User: The target is a DNA-packaging protein from Bacillales.

Target sequence: MLEKVKGSLRIDGPEHDDELTGLIETAKALLKEAGVTQTKVNDDTDPLIRKAVITYCKAEFGTDEKAGEKFAWSFEEMKKLLSLLATYTTEPVL

Starting minibinder: SKKKLKKFIKEAKKKKMSSATVYSKAKGGLAGTIIAKLVNVLIADPTPEEEDDEEIDTVLDNL

Co-folded model of the target and the binder:
């Protein structure tokens, strides 16, 4: 997940790794609060989980306040979307 | 139906549709709400169209 986030933010090197790791964990915790299962929230290969985490990091880490507000709104929409999908809100059988 | 949804997502991104316009064009009810939210989250981040094709296909396959 960290490398995907860094790529999307166009960050090279480790200077922000601790901050971004904290943001990734916060985003995942917020998705869990919205109803996403623990198994699904930790699926770093799921395209909507990737997009949700990256969007949160862009909202919080970015320097453009207008873009940050757009990304924050988009993350809220992603939480609402995921909360409606059984694929993301029910644990898979085995 | 997934082909139509993919076309709608691409059109919405190309035309830079507002959230209200996306909801207006989606069907009513729960299915329409899910479609509208999905379209809105996929068009919110400006990315190259080529990357979007693979992302959109993968998202739709997981639904």
């Amino acid at each position: 997940m960290l490398e995907k986030v860094k790529g999307s933010l166009r960050i090279d090197g480790p200077e922000h790794d601790d901050e971004l790791t904290g943001l990734i964990e916060t985003a995942k915790a917020l998705l869990k609060e919205a109803g996403v299962t623990q198994t699904k929230v930790n699926d770093d290969t799921d395209p909507l989980i990737r997009k949700a985490v990256i969007t949160y990091c862009k909202a919080e880490f970015g320097t453009d306040e207008k873009a940050g507000e757009k990304f924050a709104w988009s993350f809220e929409e992603m939480k609402k979307l995921l909360s409606l999908l059984a694929t993301y809100t029910t644990e898979p059988v085995l | 139906s997934k082909k139509k949804l993919k076309k709608f997502i691409k059109e919405a991104k190309k035309k830079k549709m507002s959230s209200a316009t996306v909801y207006s064009k989606a069907k009513g009810g729960l299915a329409g709400t899910i479609i509208a939210k999905l379209v809105n989250v996929l068009i919110a981040d400006p990315t190259p169209e080529e990357e979007d094709d693979e992302e959109i296909d993968t998202v739709l396959d997981n639904l």

All structures and binding effects here are predictions, not measurements, and may be mistaken.

Is binding up, down or flat with tyrosine in place of the binder's Lys37, phenylalanine in place of Asn40 and methionine in place of Val59?

Advisor: Down, by prediction. Tyrosine cannot keep Lys37's salt bridge to target Glu77, which may matter, but this design has no reliable pose to show it.

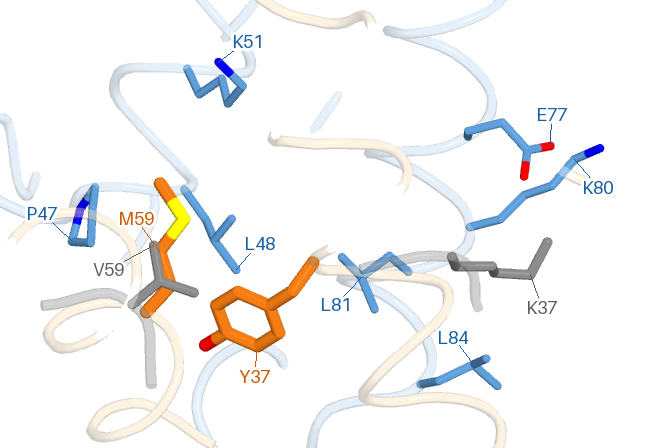
Tyrosine at 37 and methionine at 59 are overlaid on the earlier pose near target Glu77 and Leu48, with old side chains gray, new ones orange and target residues blue. In every panel, a dashed line is a polar contact in that particular model; the discussion ignores those that don't recur across predictions.

User: Is the complex more or less stable with leucine in place of Ile34, glutamate in place of Val41 and serine in place of Leu42?

Advisor: Less stable, as modelled. Val41 lies against target Glu77 and Met78, where another negative charge is plausibly unwelcome, though the new contacts are uncertain.

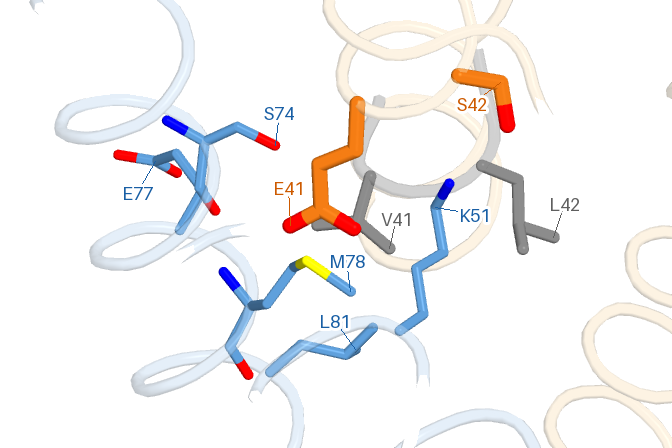
Glutamate at 41 and serine at 42 appear with target Lys51, Glu77 and Met78.

User: What do isoleucine in place of Leu42, leucine in place of Asp45 and lysine in place of Leu63 do to the complex's strength?

Advisor: Nothing notable is predicted, so the starting binder remains the working design. Leucine cannot make Asp45's salt bridge to target Lys58, and no dependable structure explains the tie.

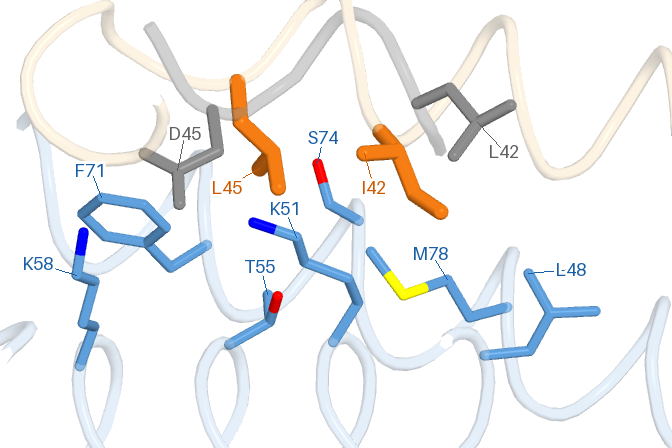
Leucine at 45 and isoleucine at 42 appear with target Lys51 and Lys58.

User: How is the favourability of binding affected by phenylalanine in place of Leu30, tyrosine in place of Ile34 and methionine in place of Lys37?

Advisor: It is predicted to fall. All three original residues touch target Leu84, which two aromatic rings might crowd, but their placement is unresolved.

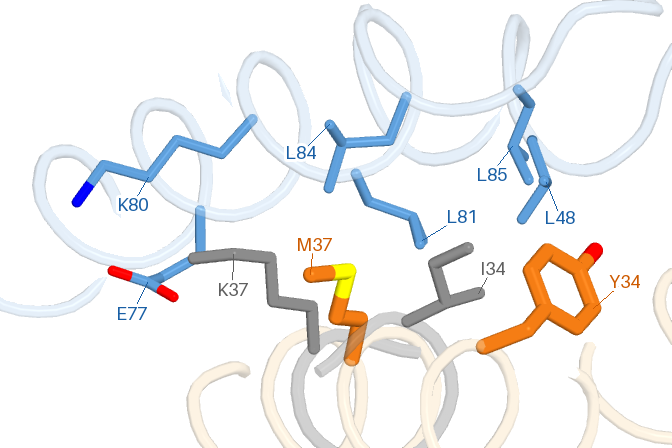
Methionine at 37 and tyrosine at 34 appear with target Glu77, Leu84 and Leu85.

User: Does methionine in place of Asn40 give a tighter or looser hold?

Advisor: A looser one is expected. Asn40 has no consistent target partner and the new pose is uncertain, so contacts do not explain this.

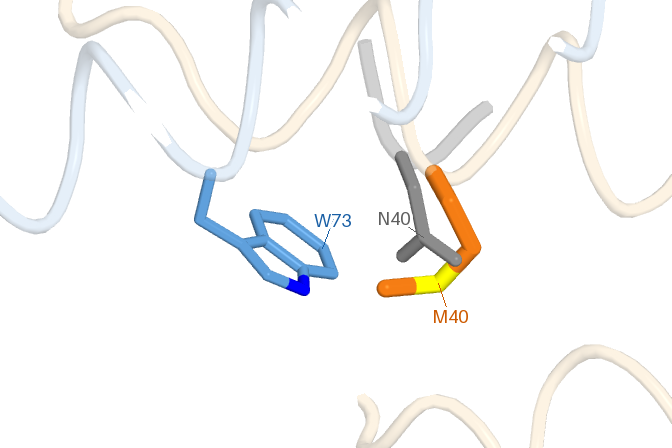
Methionine at 40 appears with target Trp73.

User: How does recognition of the target fare with methionine in place of Leu38 and lysine in place of Leu63?

Advisor: Predicted recognition is impaired. Leu38 rests against target Leu48 and Leu81, while Leu63 only grazes target Leu85. Nonpolar packing may suffer, though no trustworthy pose shows how.

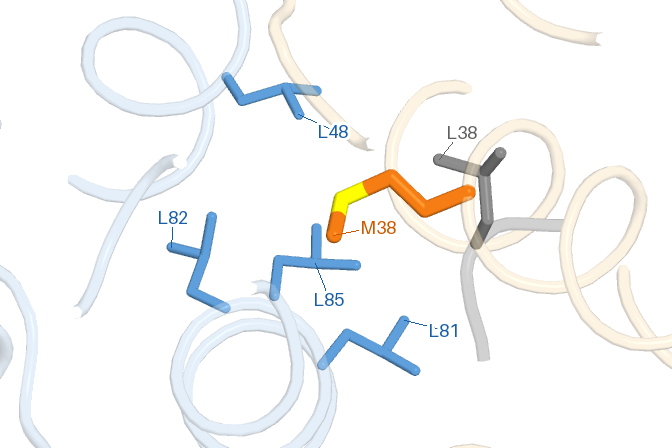
Methionine at 38 appears with target Leu48 and Leu81.

User: Up, down or flat: binding with isoleucine in place of Val41?

Advisor: Predicted binding is far up, and this becomes the working design. On the binder's third helix, Ile41 keeps valine's contacts with target Glu77 and Met78 and also reaches Leu81, suggesting that its extra carbon fills a gap. Binder Asp45 gains a salt bridge to target Lys51, although binder Leu38 loses its packing.

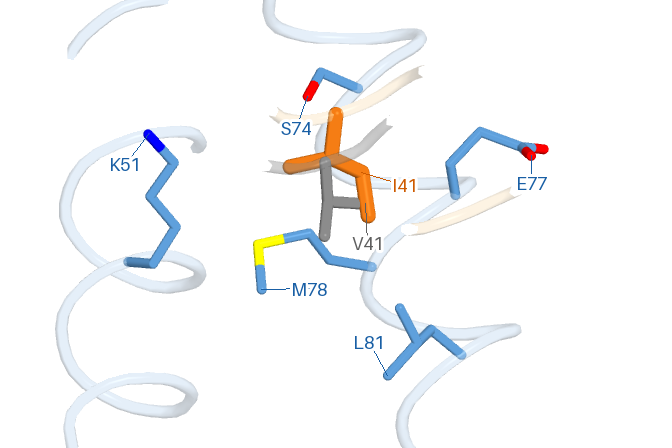
Isoleucine at 41 appears with target Glu77, Met78 and Leu81.

User: Would glutamine in place of Leu30, with aspartate in place of both Glu54 and Glu55, make the complex more or less stable?

Advisor: Much less stable, by prediction, with no clear pose. Leu30 covers target Leu84, and the glutamates lie against target Pro47, Leu48 and Lys51. More polar or shorter replacements may pack poorly there.

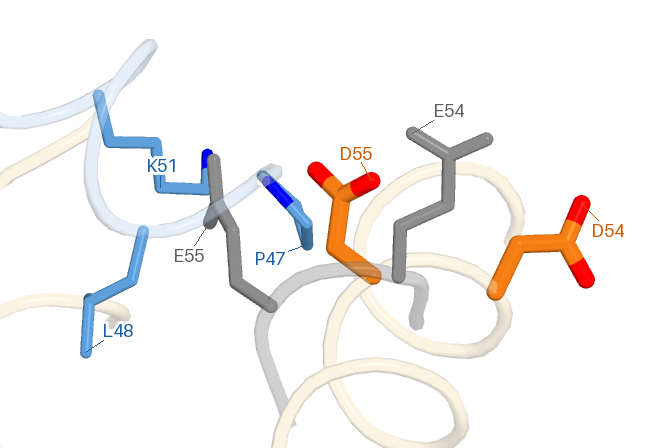
Aspartates at 54 and 55 appear with target Pro47, Leu48 and Lys51.

User: What does tyrosine in place of Ile41 do to the complex's strength?

Advisor: It greatly weakens the modelled complex. Tyrosine still touches target Met78 but trades Glu77 and Leu81 for Lys51 and Ser74, and binder Lys37 loses its salt bridge. The ring seems too bulky to sit as isoleucine does.

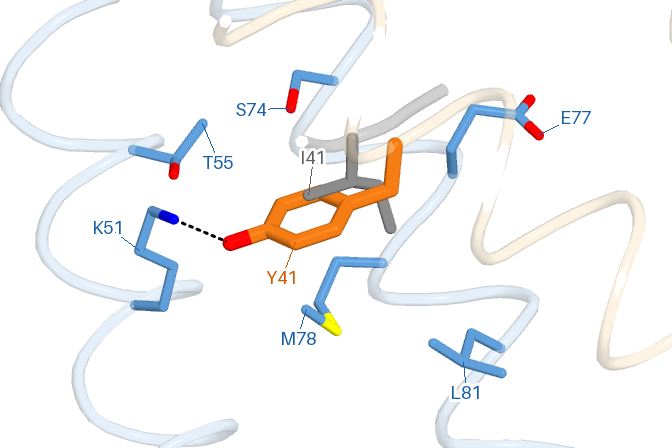
Tyrosine at 41 appears with target Lys51, Ser74 and Met78.

User: How do leucine in place of Asp45 and isoleucine in place of Val59 affect the favourability of binding?

Advisor: Computed favourability drops steeply. In the binder's loop, Leu45 meets target Thr55 and Met78 but forfeits salt bridges to Lys51 and Lys58. That is the likelier cost, since Ile59 keeps target Leu48 and adds Pro47.

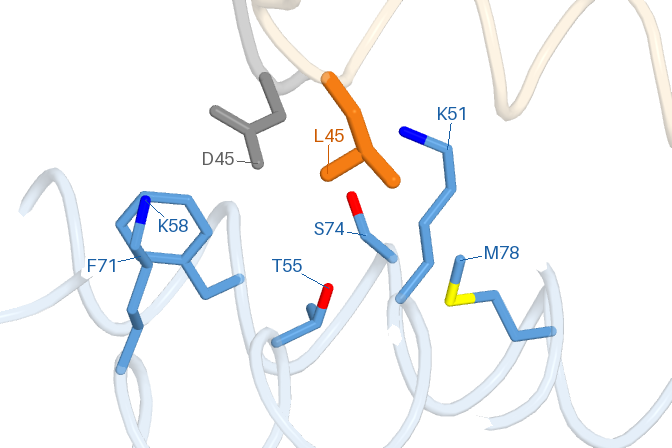
Leucine at 45 appears with target Lys51, Thr55, Lys58 and Met78.

User: Is the hold tighter or looser with phenylalanine in place of Ile41?

Advisor: Far looser, as predicted. Whether it keeps isoleucine's contacts is unclear, but the outcome echoes tyrosine's, suggesting that the ring itself fits badly.

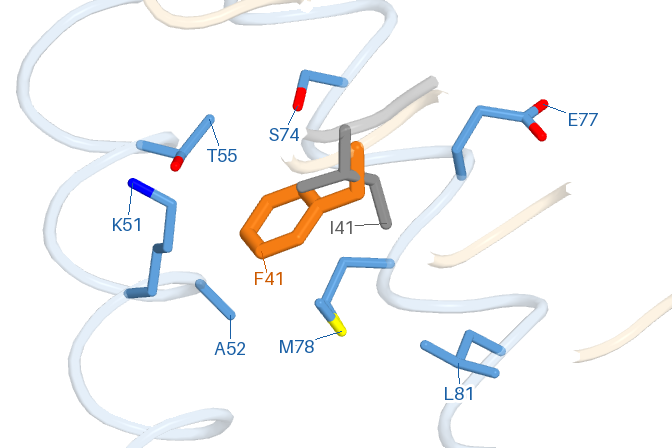
Phenylalanine at 41 appears with target Glu77, Met78 and Leu81.

User: What happens to recognition with methionine in place of Ile41 and lysine in place of both Asp45 and Glu54?

Advisor: It is predicted to suffer badly. Lys45 brings positive charge beside target Lys51 and Lys58, probably turning attraction into repulsion. Met41 also loses target Glu77 and Leu81, so the blame may be shared.

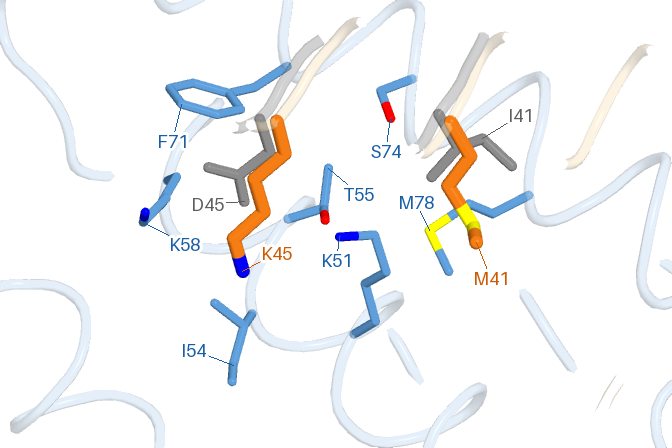
Lysine at 45 and methionine at 41 appear with target Lys51, Lys58 and Met78.

User: Is binding up, down or flat with valine in place of Ile41 and arginine in place of Thr58?

Advisor: Far down in the prediction. Valine no longer reaches target Leu81, consistent with isoleucine's earlier advantage. Arg58 may contribute too, keeping target Pro47 but losing Leu48.

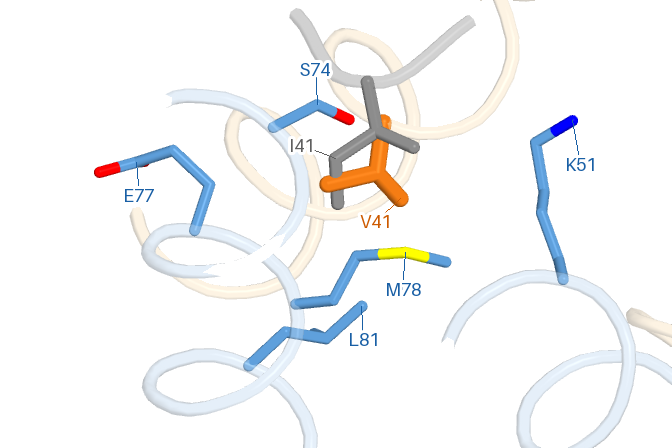
Valine at 41 appears with target Glu77, Met78 and Leu81.

User: With arginine in place of Lys16 and serine in place of Thr47, is the complex more or less stable?

Advisor: Much more stable, as computed, and both changes enter the working design. Thr47 only brushes target Lys51, whereas serine hydrogen-bonds to it. Position 16 has no lasting target contact before or after, so serine is the likelier cause, though neither change is tested alone.

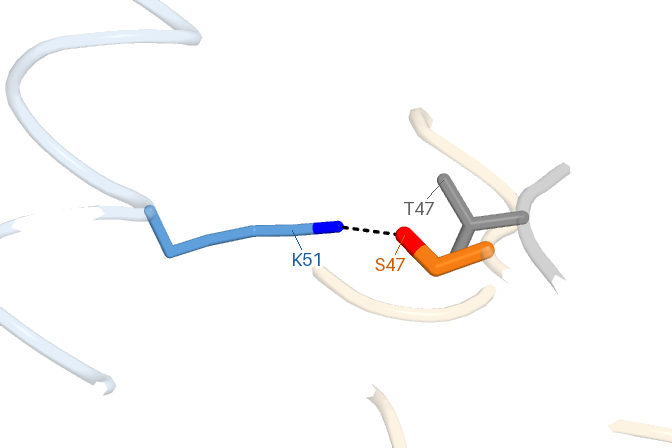
Serine at 47 appears with target Lys51.

User: What do aspartate in place of Asn40, methionine in place of Asp45 and asparagine in place of Ser47 do to the complex's strength?

Advisor: They sharply weaken it, by prediction. Asn47 preserves the hydrogen bond to target Lys51, but Asp40 loses one to target Glu77, and Met45 gives up both salt bridges. Those polar losses probably outweigh methionine's new packing.

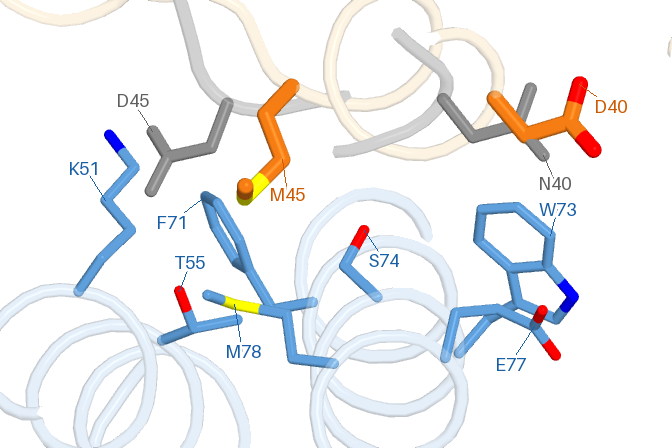
Methionine at 45 and aspartate at 40 appear with target Lys51, Phe71 and Trp73.

User: How does the favourability of binding respond to arginine in place of Leu30 and aspartate in place of Glu55?

Advisor: A large fall is predicted, without a settled pose. Arginine may suit target Leu84 less than leucine does, and aspartate may be too short for Glu55's contacts with target Pro47 and Lys51.

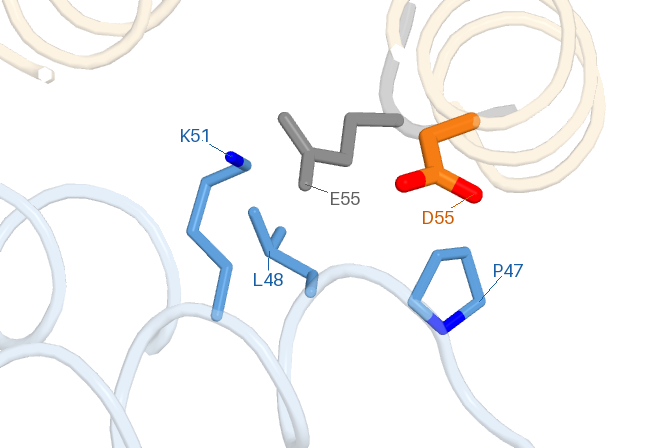
Aspartate at 55 appears with target Pro47, Leu48 and Lys51.

User: Does the hold tighten or loosen with histidine in place of Ile41, leucine in place of Glu54 and aspartate in place of Glu55?

Advisor: It is expected to loosen greatly. The new contacts are uncertain, but another ring replacing isoleucine against target Glu77 and Met78 is one plausible reason.

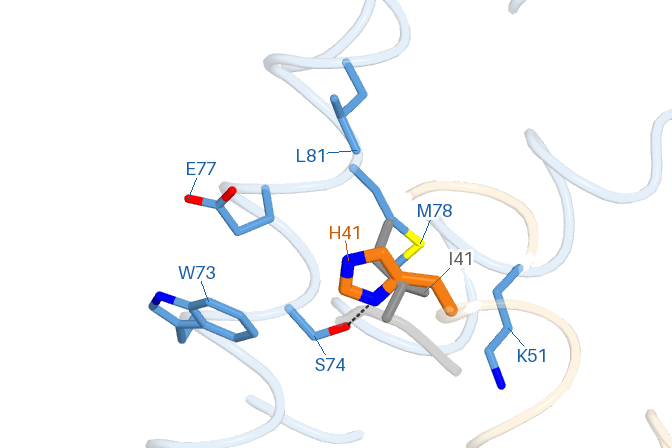
Histidine at 41 appears with target Glu77, Met78 and Leu81.

User: How does recognition fare with lysine in place of Arg16, lysine in place of Ala20 and arginine in place of Lys37?

Advisor: Predicted recognition is severely impaired. Of the original residues, only Lys37 steadily contacts the target, at Glu77, Lys80 and Leu81. Arginine keeps its charge, and without a reliable structure the loss is unexplained.

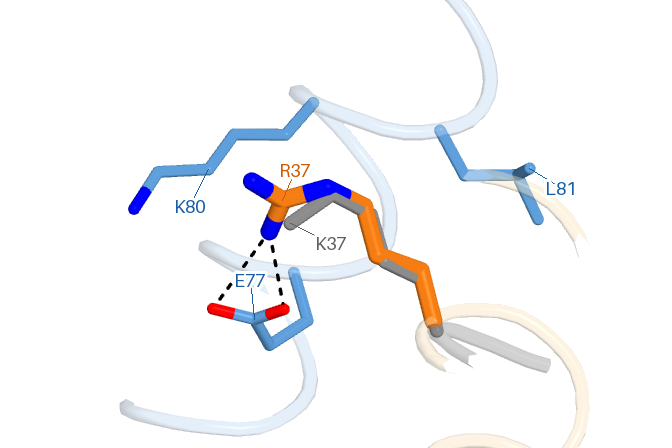
Arginine at 37 appears with target Glu77, Lys80 and Leu81.

User: Up, down or flat: binding with arginine in place of Lys14 and isoleucine in place of both Lys37 and Glu55?

Advisor: Up, by prediction, and all three join the working design. Ile37 gives up a salt bridge but lies against target Glu77 and Leu81 and removes a positive charge beside target Lys80. Ile55 loses its salt bridge too, yet still touches target Pro47 and Lys51 and adds Leu48. Position 14 has no regular target partner either way. Better packing and less repulsion may explain the gain, though no change is isolated.

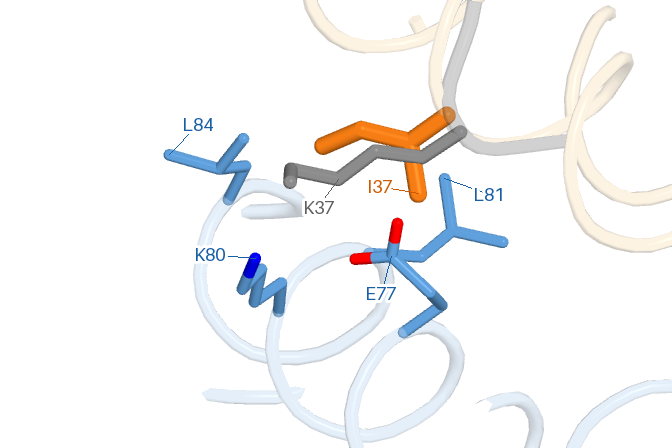
Isoleucine at 37 appears with target Glu77, Lys80 and Leu81.

User: Which design is best overall?

Advisor: This last one, predicted to bind far better than the start. It carries Arg14, Arg16, Ile37, Ile41, Ser47 and Ile55.

Final sequence: SKKKLKKFIKEAKRKRMSSATVYSKAKGGLAGTIIAILVNILIADPSPEEEDDEIIDTVLDNL

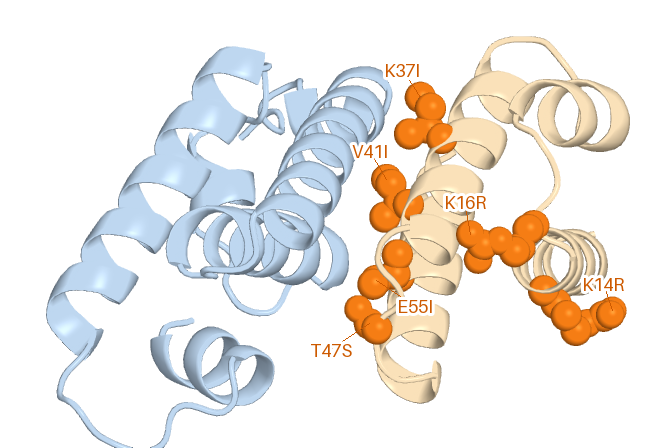
The whole final complex shows the target in pale blue, the binder in pale orange and side chains differing from the start as orange spheres.

User: What does this target want from a binder?

Advisor: The predictions favour a nonpolar face on the binder's third helix, with Leu30, Ile34, Ile37 and Ile41 covering target Met78, Leu81, Leu84 and Leu85. The clearest evidence is at 41, where isoleucine far outperforms smaller valine and bulkier phenylalanine or tyrosine.

In the following loop they favour polar partners for the target's lysines: binder Asp45 for Lys51 and Lys58, and probably Ser47 for Lys51. On the fourth helix, binder Glu54, Ile55, Thr58 and Val59 cover target Pro47 and Leu48, and position 55 needs no charge.

They argue against rings at 41. More tentatively, because these changes come only in combinations, they also disfavour polar residues at 30, aspartate at 55, and replacing Asp45 once it bridges both lysines.